Binder mutations against an NAD-dependent epimerase/dehydratase domain-containing protein

The target is an NAD-dependent epimerase/dehydratase domain-containing protein from Campylobacterales.

Target sequence: MVVGNGMIAKAFYEYNSVDDILIFASGVSSSNLNLESEFTREYSMVKNFLQEYPKKLFIYFSSCSIEFPDLKDTKYNIHKLSIEKLIQATSGNYIIFRLPNVIGKGGNPNTIINYLFDSIKEYKEFFLWKYATRNIVDIEDVVKIIQYVIENNLYRNDTVNIAYEKSILVEDLIQTIETLLNKKSLKSIINKGSDFKIDIAKVSWIMKETNMQQPSIESLILKYKIHELRVNND

Starting minibinder sequence: MFLLFDFKELRKLLLRLLIIMFEKSNLSEEEVLKKYEEYEEFLREYEKAGEEEKIKLIKEFEEKYPDEFVMLSLLFFLSQ

Predicted complex (target, then binder):
């Protein structure tokens, strides 16, 4: 049973017919939006599904940014942590997957890749935190890791970070997008940001077992954004 | 003609070349990804190489991809 219709929900469509698993993929997906009504909607939905289906394996998608010193006190991360606590307090059969920045087809325009693409393409000004890094993971690798965890009965009633070993400096990500679009960004640099290492010990051995290699950021952008590169910049 | 590229510049030029070939409809989306894998392999060898081996790698690239090398050379000179 898959709840939701966004990028993550569509990636897990094979679980629609799986009766003993509930994949909750209808959560708040934008770290840039602080809509209290969306937070209340998600909290109520999760509470109701946990009450209605207490025996199903409840799979929730949270955020790796909950533990980032620069981001932990945002309304988004406070909300995501509150959902994690609700699940931990009321479910006997769950897995919480904390995700970094996920790239795939479509996605929310406020994701870092879509935001940067749109901003550079349209010559919109934005701020760059000079030292900020991001971990960007292929949705297909997220699915493979989660399938492995489910099929091998791993990490029940646990929280699992999914991320690649290496993060990218946001400035380097911007330069890559500038090169692909053949455009110069309109950015103001702020001397802030940090490189926070995500603990991936629970999934790094899975990536080795499945012979999963971290792709370059260029290959990920080409894979999912190539259709945006054909548009001429008149 | 003899060219020796800085690694960061070569990476940028190859990426721009790939996009130009795609825009001209010379490559499908699948072909772009496959071609970039070939470029990544070449770039890994180039990054590790000393100057003499870099020269050899560029000559091998020209022999294997003569039309792409012409475009790469034009992009390089236009970027100066």
């Amino acid at each position: 049973m898959v709840v939701g219709n966004g990028m993550i929900a569509k990636a897990f469509y094979e679980y629609n017919s799986v009766d003993d698993i509930l994949i909750f993929a209808s959560g708040v997906s934008s770290s840039n939006l602080n809509l209290e009504s969306e937070f209340t909607r998600e909290y109520s939905m999760v509470k109701n599904f946990l009450q209605e289906y207490p025996k199903k394996l409840f799979i929730y998608f949270s955020s790796c940014s909950i533990e980032f010193p620069d981001l932990k006190d945002t309304k988004y991360n406070i909300h995501k942590l509150s959902i994690e606590k609700l699940i931990q307090a009321t479910s006997g059969n769950y897995i919480i997957f904390r995700l970094p920045n996920v790239i795939g087809k479509g996605g929310n325009p406020n994701t870092i890749i879509n935001y940067l693409f749109d901003s550079i393409k349209e010559y919109k000004e934005f701020f760059l935190w000079k030292y900020a890094t991001r971990n960007i993971v292929d949705i297909e690798d997220v699915v493979k890791i989660i399938q492995y965890v489910i099929e091998n009965n791993l990490y029940r009633n646990d929280t699992v970070n999914i991320a690649y070993e290496k993060s990218i400096l946001v400035e380097d990500l911007i330069q890559t997008i500038e090169t692909l679009l053949n455009k110069k960004s309109l950015k103001s640099i702020i001397n802030k940001g940090s490189d926070f290492k995500i603990d991936i010990a629970k999934v790094s051995w899975i990536m080795k077992e499945t012979n999963m290699q971290q792709p370059s950021i260029e290959s990920l952008i080409l894979k999912y954004k190539i259709h945006e590169l054909r548009v001429n910049n008149d | 003609m003899f060219l020796l590229f800085d690694f960061k510049e070569l990476r940028k030029l190859l990426l721009r070349l790939l996009i130009i070939m795609f825009e001209k409809s010379n490559l499908s989306e699948e072909e772009v990804l496959k071609k970039y894998e070939e470029y990544e392999e070449f770039l890994r060898e180039y990054e590790k190489a000393g100057e003499e081996e870099k020269i050899k790698l560029i000559k091998e690239f020209e022999e294997k991809y003569p039309d792409e090398f012409v475009m790469l050379s034009l992009l390089f000179f236009l970027s100066q």

All structures and binding effects here are model predictions, and experiments might show something different.

Mutant 1. K12E and I19F go into helix 1 of the starting binder, the first parent. Predicted affinity falls. In the parent, Lys12 grazes target Thr179 and Ile19 rests on target Leu180. The mutant cannot be placed reliably on the target, so its contacts are unknown. Either the reversed charge or the bulkier ring could be responsible, and neither is kept.

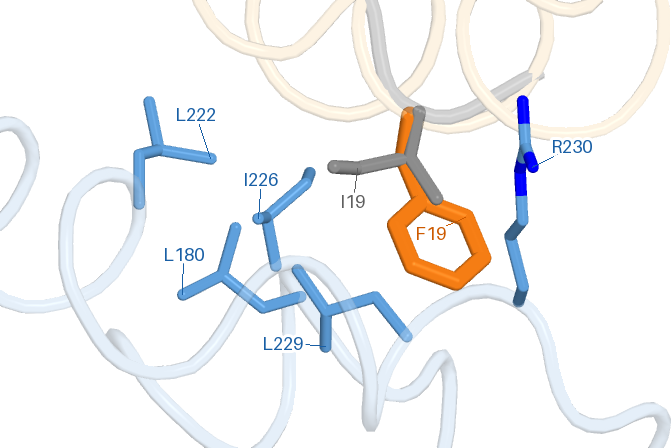
I19F overlaid on the parent's pose, with the old side chain gray, the new one orange, and target residues including Leu180 and Leu229 blue. Each close-up shows one of several predicted models, with close polar atoms joined by dashes; some don't hold up in repeat predictions, and the text doesn't count them.

Mutant 2. With K12L in helix 1 and Y36F in helix 2, predicted affinity rises. Where lysine only brushed target Thr179, Leu12 packs against it and target Gln175, and binder Lys8 gains a salt bridge to target Asp172. Phe36 keeps the tyrosine's contacts with target Glu218, Ser219 and Leu222, so the hydroxyl looks dispensable. Leucine may suit the threonine's methyl group, though neither mutation is tested alone. This becomes the parent.

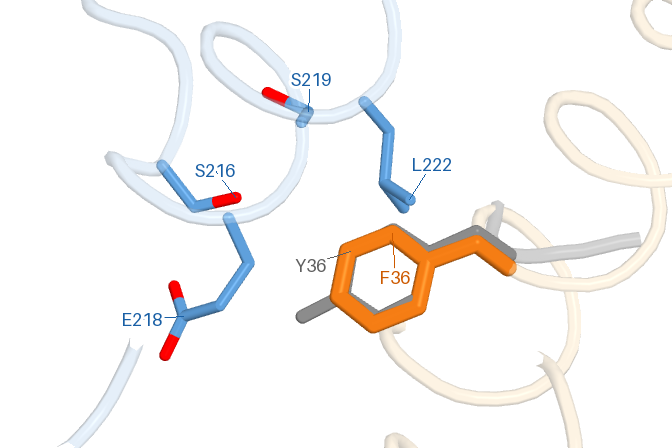
Y36F beside target Ser216, Glu218, Ser219 and Leu222.

Mutant 3. L18A, alone in helix 1, has a positive predicted effect. Leu18 scarcely reaches target Leu222, and Ala18 has no stable target contact, but binder Arg16 gains a hydrogen bond to the backbone of target Thr179. Trimming a marginal side chain may let the helix settle more favorably. Ala18 is carried forward.

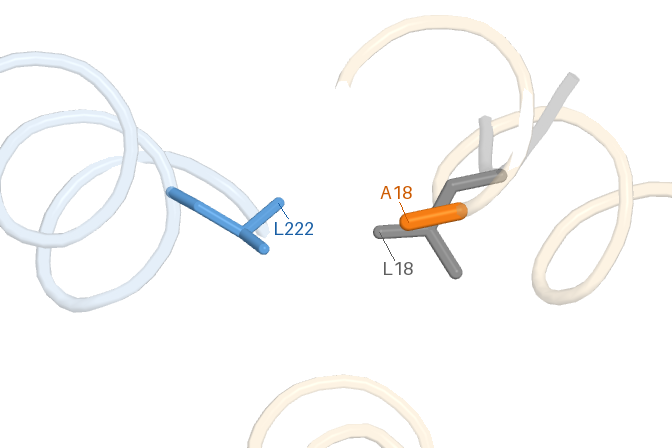
L18A beside target Leu222.

Mutant 4. E29Y and F36T both change helix 2, and predicted affinity falls sharply. The parent's Glu29 lies against target Ile226 and His227, while its Phe36 covers target Glu218, Ser219 and Leu222. No dependable binding arrangement emerges for the mutant. A small, polar threonine probably cannot replace the ring's broad surface, although Tyr29 may also do harm. The parent stays.

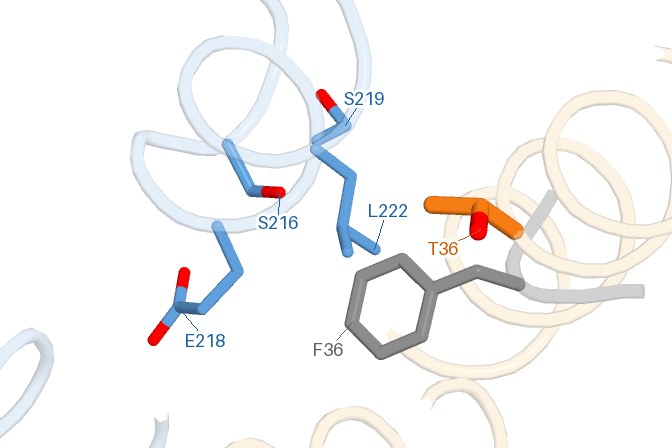
F36T with target Ser216, Glu218, Ser219 and Leu222.

Mutant 5. For I19A in helix 1 with E40D in helix 2, the predicted effect is positive. Ala19 only skims target Leu180 and Leu229, where isoleucine packed, but the binder gains packing from Leu12 to target Thr179 and from Leu15 to target Thr176 and Leu180. Asp40 retains the hydrogen bond to target Ser216 without glutamate's close approach to the like charge of target Glu218. Closer seating of helix 1 and reduced repulsion are both plausible causes. Both mutations join the parent.

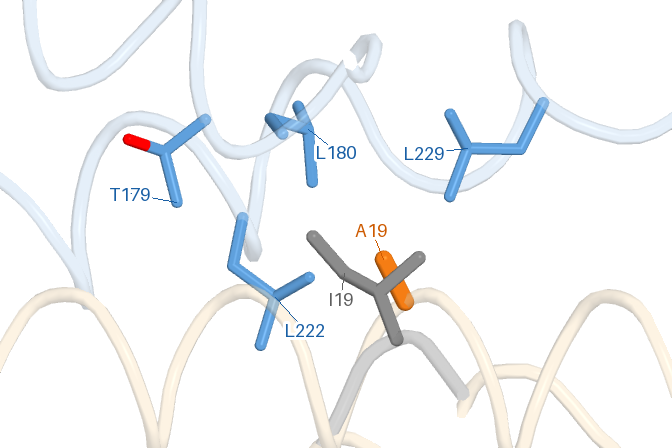
I19A among target Thr179, Leu180, Leu222 and Leu229.

Mutant 6. F22Y in helix 1 and E29A in helix 2 leave predicted affinity about level. Like phenylalanine, Tyr22 sits against target Ile226, Leu229 and Arg230, with a backbone hydrogen bond to that arginine. Ala29 keeps contact with target Ile226 but gives up His227. Most of the packing survives, which may explain the tolerance. Neither mutation is adopted here.

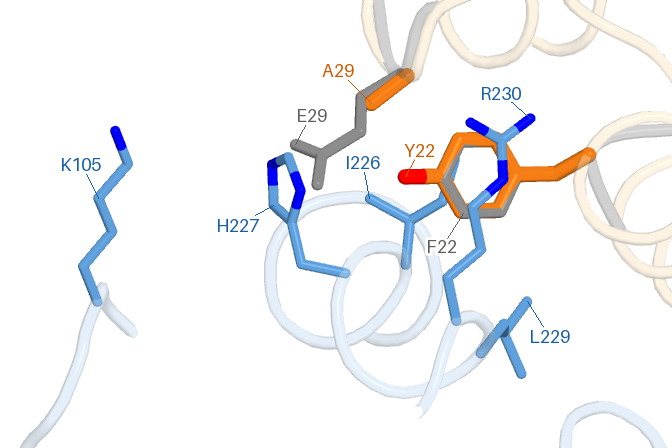
F22Y and E29A near target Ile226, His227, Leu229 and Arg230.

Mutant 7. R16S in helix 1 is paired with R44M in helix 2, and the predicted effect is strongly negative. Arg16 hydrogen-bonds to the backbone of target Thr179 and Leu180 and leans on target Asn182, whereas Ser16 hardly reaches Thr179. Met44 loses arginine's hydrogen bond to target Gln213 and finds no lasting partner. Serine seems too short and methionine's side chain lacks a donor, but their shares of the loss are unresolved. Both arginines remain.

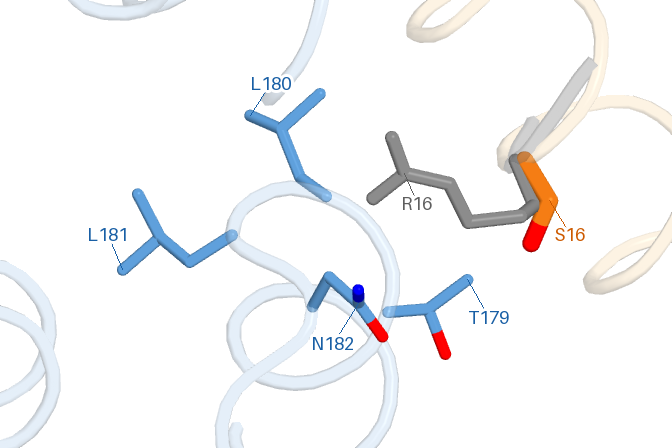
R16S facing target Thr179, Leu180, Leu181 and Asn182.

Mutant 8. F22Y returns with N26G, in the loop after helix 1. The predicted effect is neutral. Tyr22 preserves the packing against target Ile226, Leu229 and Arg230, this time without the backbone hydrogen bond. Gly26 drops asparagine's faint contact with target Arg230. These losses appear to cost little, and the parent is unchanged.

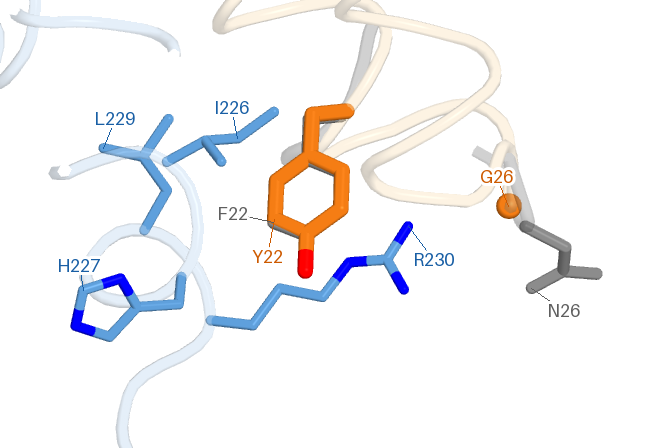
F22Y and N26G with target Ile226, His227, Leu229 and Arg230.

Mutant 9. After L12P in helix 1 and R44Y in helix 2, predicted affinity falls steeply. Leucine's packing against target Gln175 and Thr179 shrinks to a light touch on Thr179, and Tyr44 loses the bond to target Gln213. Binder Lys8 loses its links to target Asp172 and Gln175, and binder Leu15 leaves target Thr176. A new hydrogen bond from binder Arg11 to target Ser216 does not compensate. Proline lacks the backbone NH a helix uses, so distortion could explain the spreading losses. Both mutations are dropped.

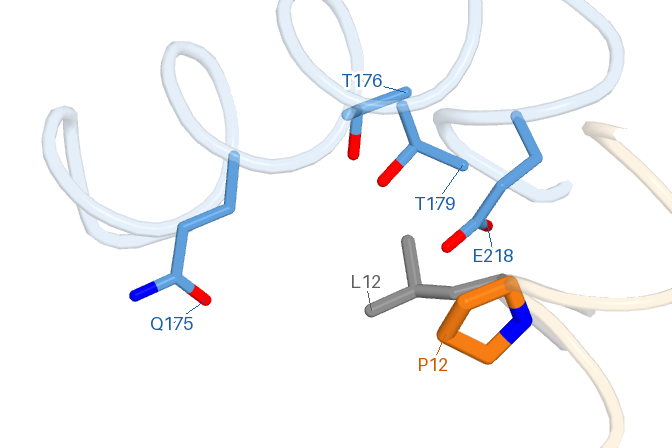
L12P near target Gln175, Thr176, Thr179 and Glu218.

Mutant 10. The neighboring helix 1 mutations F22L and E23K have a negative predicted effect. Leu22 keeps the ring's partners, and Lys23 trades a slight contact with target Leu229 for packing on target Asn233 and a hydrogen bond to its backbone. Binder Glu29 adds a hydrogen bond to target His227 and contact with target Arg230. However, binder Arg16 loses its bonds to the backbone of target Thr179 and Leu180, which may outweigh the gains. The parent is retained.

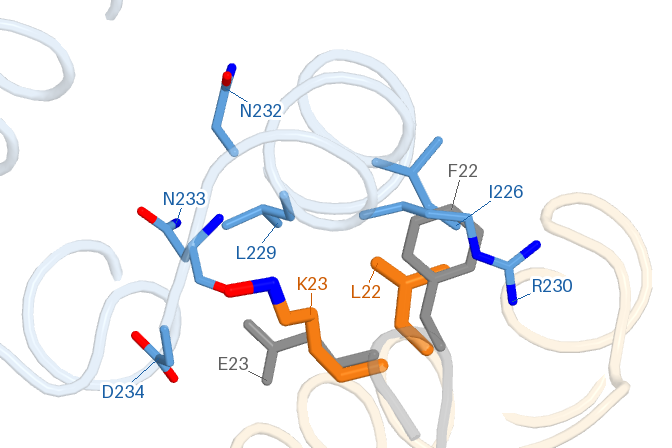
F22L and E23K with target residues including Leu229, Arg230 and Asn233.

Mutant 11. E29A is tried alone, and predicted affinity holds roughly steady. Alanine again keeps target Ile226 and loses His227, while binder Arg44 lets go of target Gln213. Neither the glutamate's charge nor that hydrogen bond seems essential, which casts more suspicion on R16S and L12P in mutants 7 and 9. The parent keeps Glu29.

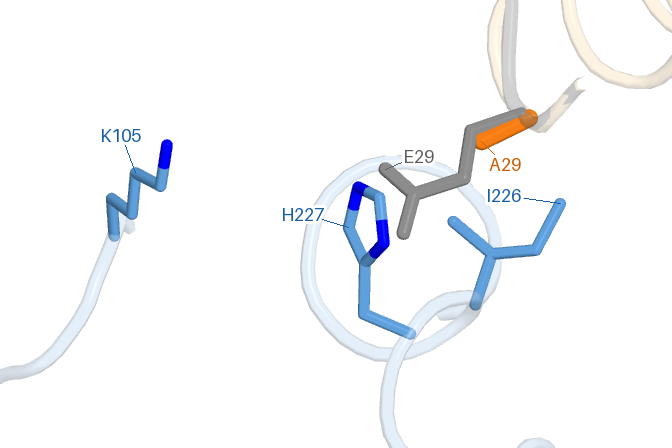
E29A beside target Lys105, Ile226 and His227.

Mutant 12. Helix 2 receives E29W and D40E. Predicted affinity falls. Trp29 contacts target Ile226 but no longer His227, and Glu40 still bonds to target Ser216. Binder Leu15, Leu33 and Arg44 lose their respective contacts with target Leu180, Ile226 and Gln213. The large indole may shift the binder, or the longer acid may restore repulsion from target Glu218. Neither is carried forward.

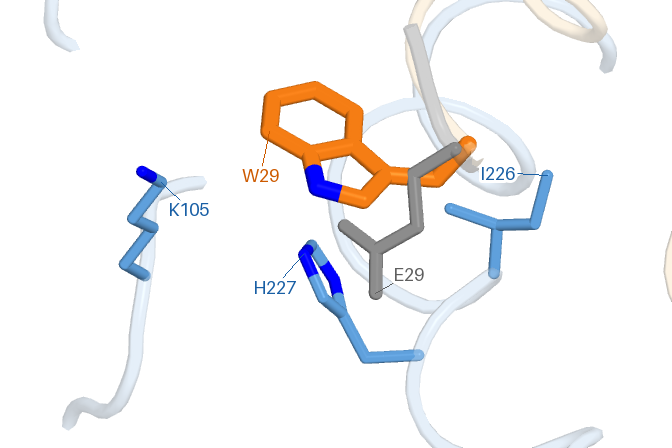
E29W beside target Lys105, Ile226 and His227.

Mutant 13. Combining A19M in helix 1 with V32F in helix 2 gives a negative predicted effect. Both gain locally: Met19 packs against target Leu180 and Leu229, which alanine only grazed, and Phe32 reaches target Leu222 as well as Ile226. Yet binder Leu12 loses its packing on target Thr179, binder Arg16 its bond to the same residue, and binder Leu15 its contact with target Leu222. The added bulk may prop helix 1 away from the surface. The parent stands.

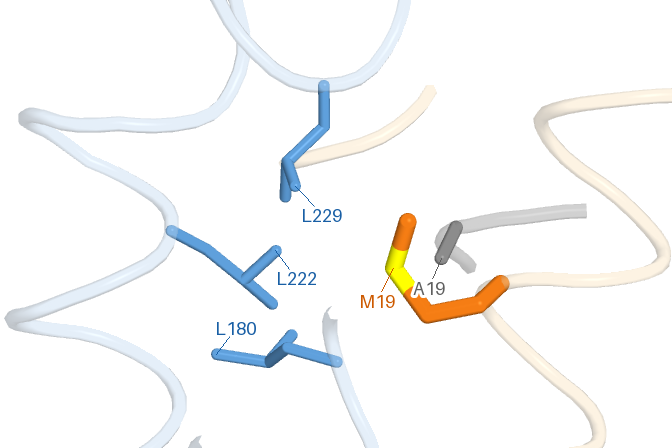
A19M among target Leu180, Leu222 and Leu229.

Mutant 14. K56A, in helix 3, makes essentially no difference to predicted affinity. Neither lysine nor alanine has a persistent target contact, consistent with a position outside the interface. Lys56 stays in the parent.

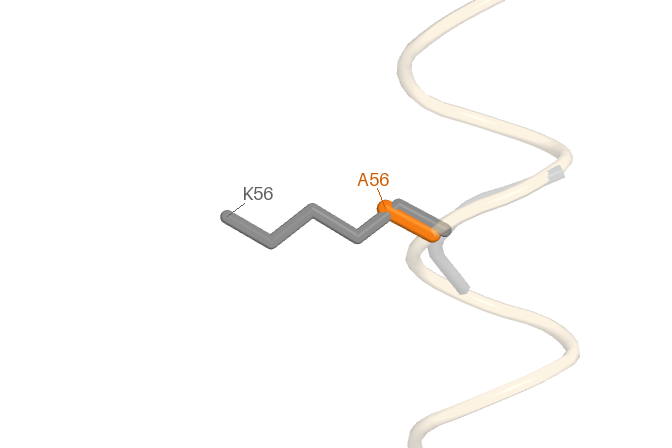
K56A, with no target residue near enough to draw.

Mutant 15. With E23D in helix 1 and V32R in helix 2, predicted affinity falls a long way. The parent's Glu23 lightly touches target Leu229 and its Val32 packs against target Ile226, but the mutant's placement is too uncertain to read. A long, charged arginine at a nonpolar contact is a likely cause, although Asp23 cannot be excluded. Both are discarded.

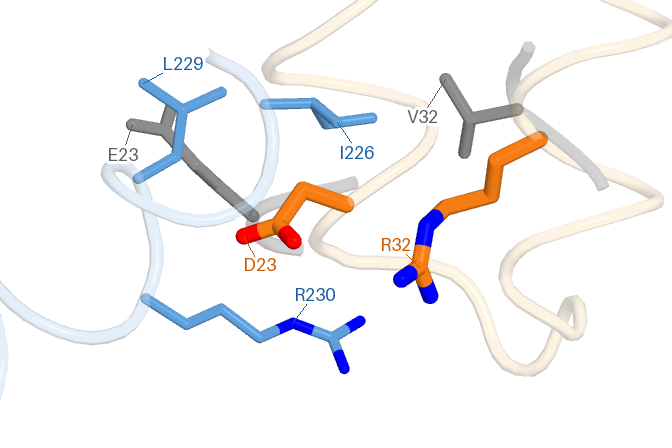
E23D and V32R overlaid on the parent's pose, with target Ile226, Leu229 and Arg230.

Mutant 16. F22Y now accompanies E41K in helix 2, and predicted affinity rises. Tyr22 keeps the packing on target Ile226, Leu229 and Arg230 and the backbone hydrogen bond. Binder position 41 has no stable target contact before or after, while binder Arg16 adds packing on target Thr179. These contacts do little to explain the gain. Earlier F22Y mutants are neutral, so Lys41 may help indirectly through charge, but it is not tested alone. Both mutations are kept.

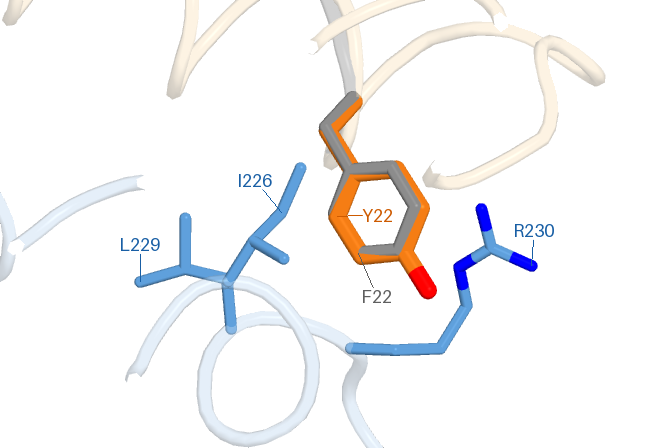
F22Y against target Ile226, Leu229 and Arg230.

Mutant 16 is the best design overall, carrying K12L, L18A, I19A, F22Y, Y36F, E40D and E41K. Its predicted affinity is far above the starting binder's, and its interface is modelled with confidence.

Final sequence: MFLLFDFKELRLLLLRLAAIMYEKSNLSEEEVLKKFEEYDKFLREYEKAGEEEKIKLIKEFEEKYPDEFVMLSLLFFLSQ

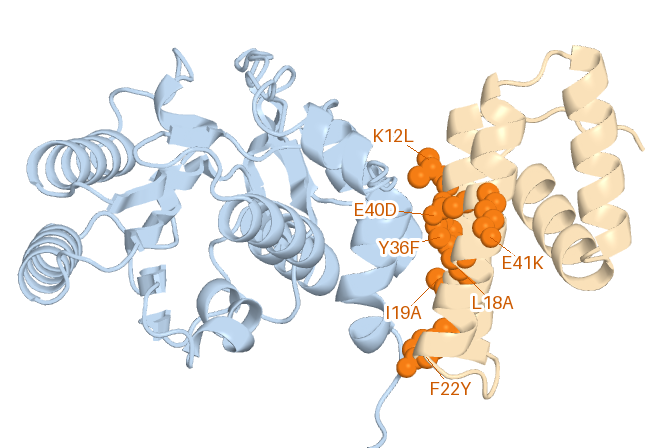
The final complex, with the target pale blue, the binder pale orange and side chains that differ from the start as orange spheres.

For this target, the predictions favor two helices with a largely nonpolar face. Binder Leu12 and Leu15 cover the patch around target Thr179 and Leu180. Binder Val32 and Leu33, flanked by aromatic rings at 22 and 36, cover the stretch from target Glu218 to Arg230, especially Leu222 and Ile226. Long basic side chains supply polar links: binder Lys8 and Arg11 pair with target Asp172 and Glu218, respectively, and binder Arg16 reaches the target backbone at Thr179 and Leu180.

The favored binders also have alanine at 18 and 19, a short acid at 40 and lysine at 41, though only Ala18 is shown to help on its own. Position 29 accepts glutamate or alanine. Judging from paired mutations, the predictions argue against bulky replacements at binder positions 19, 29 and 32, charge at 32, proline at 12, and small polar residues at 16 or 36. They favor keeping helix 1 seated on the target over adding local contacts at its expense.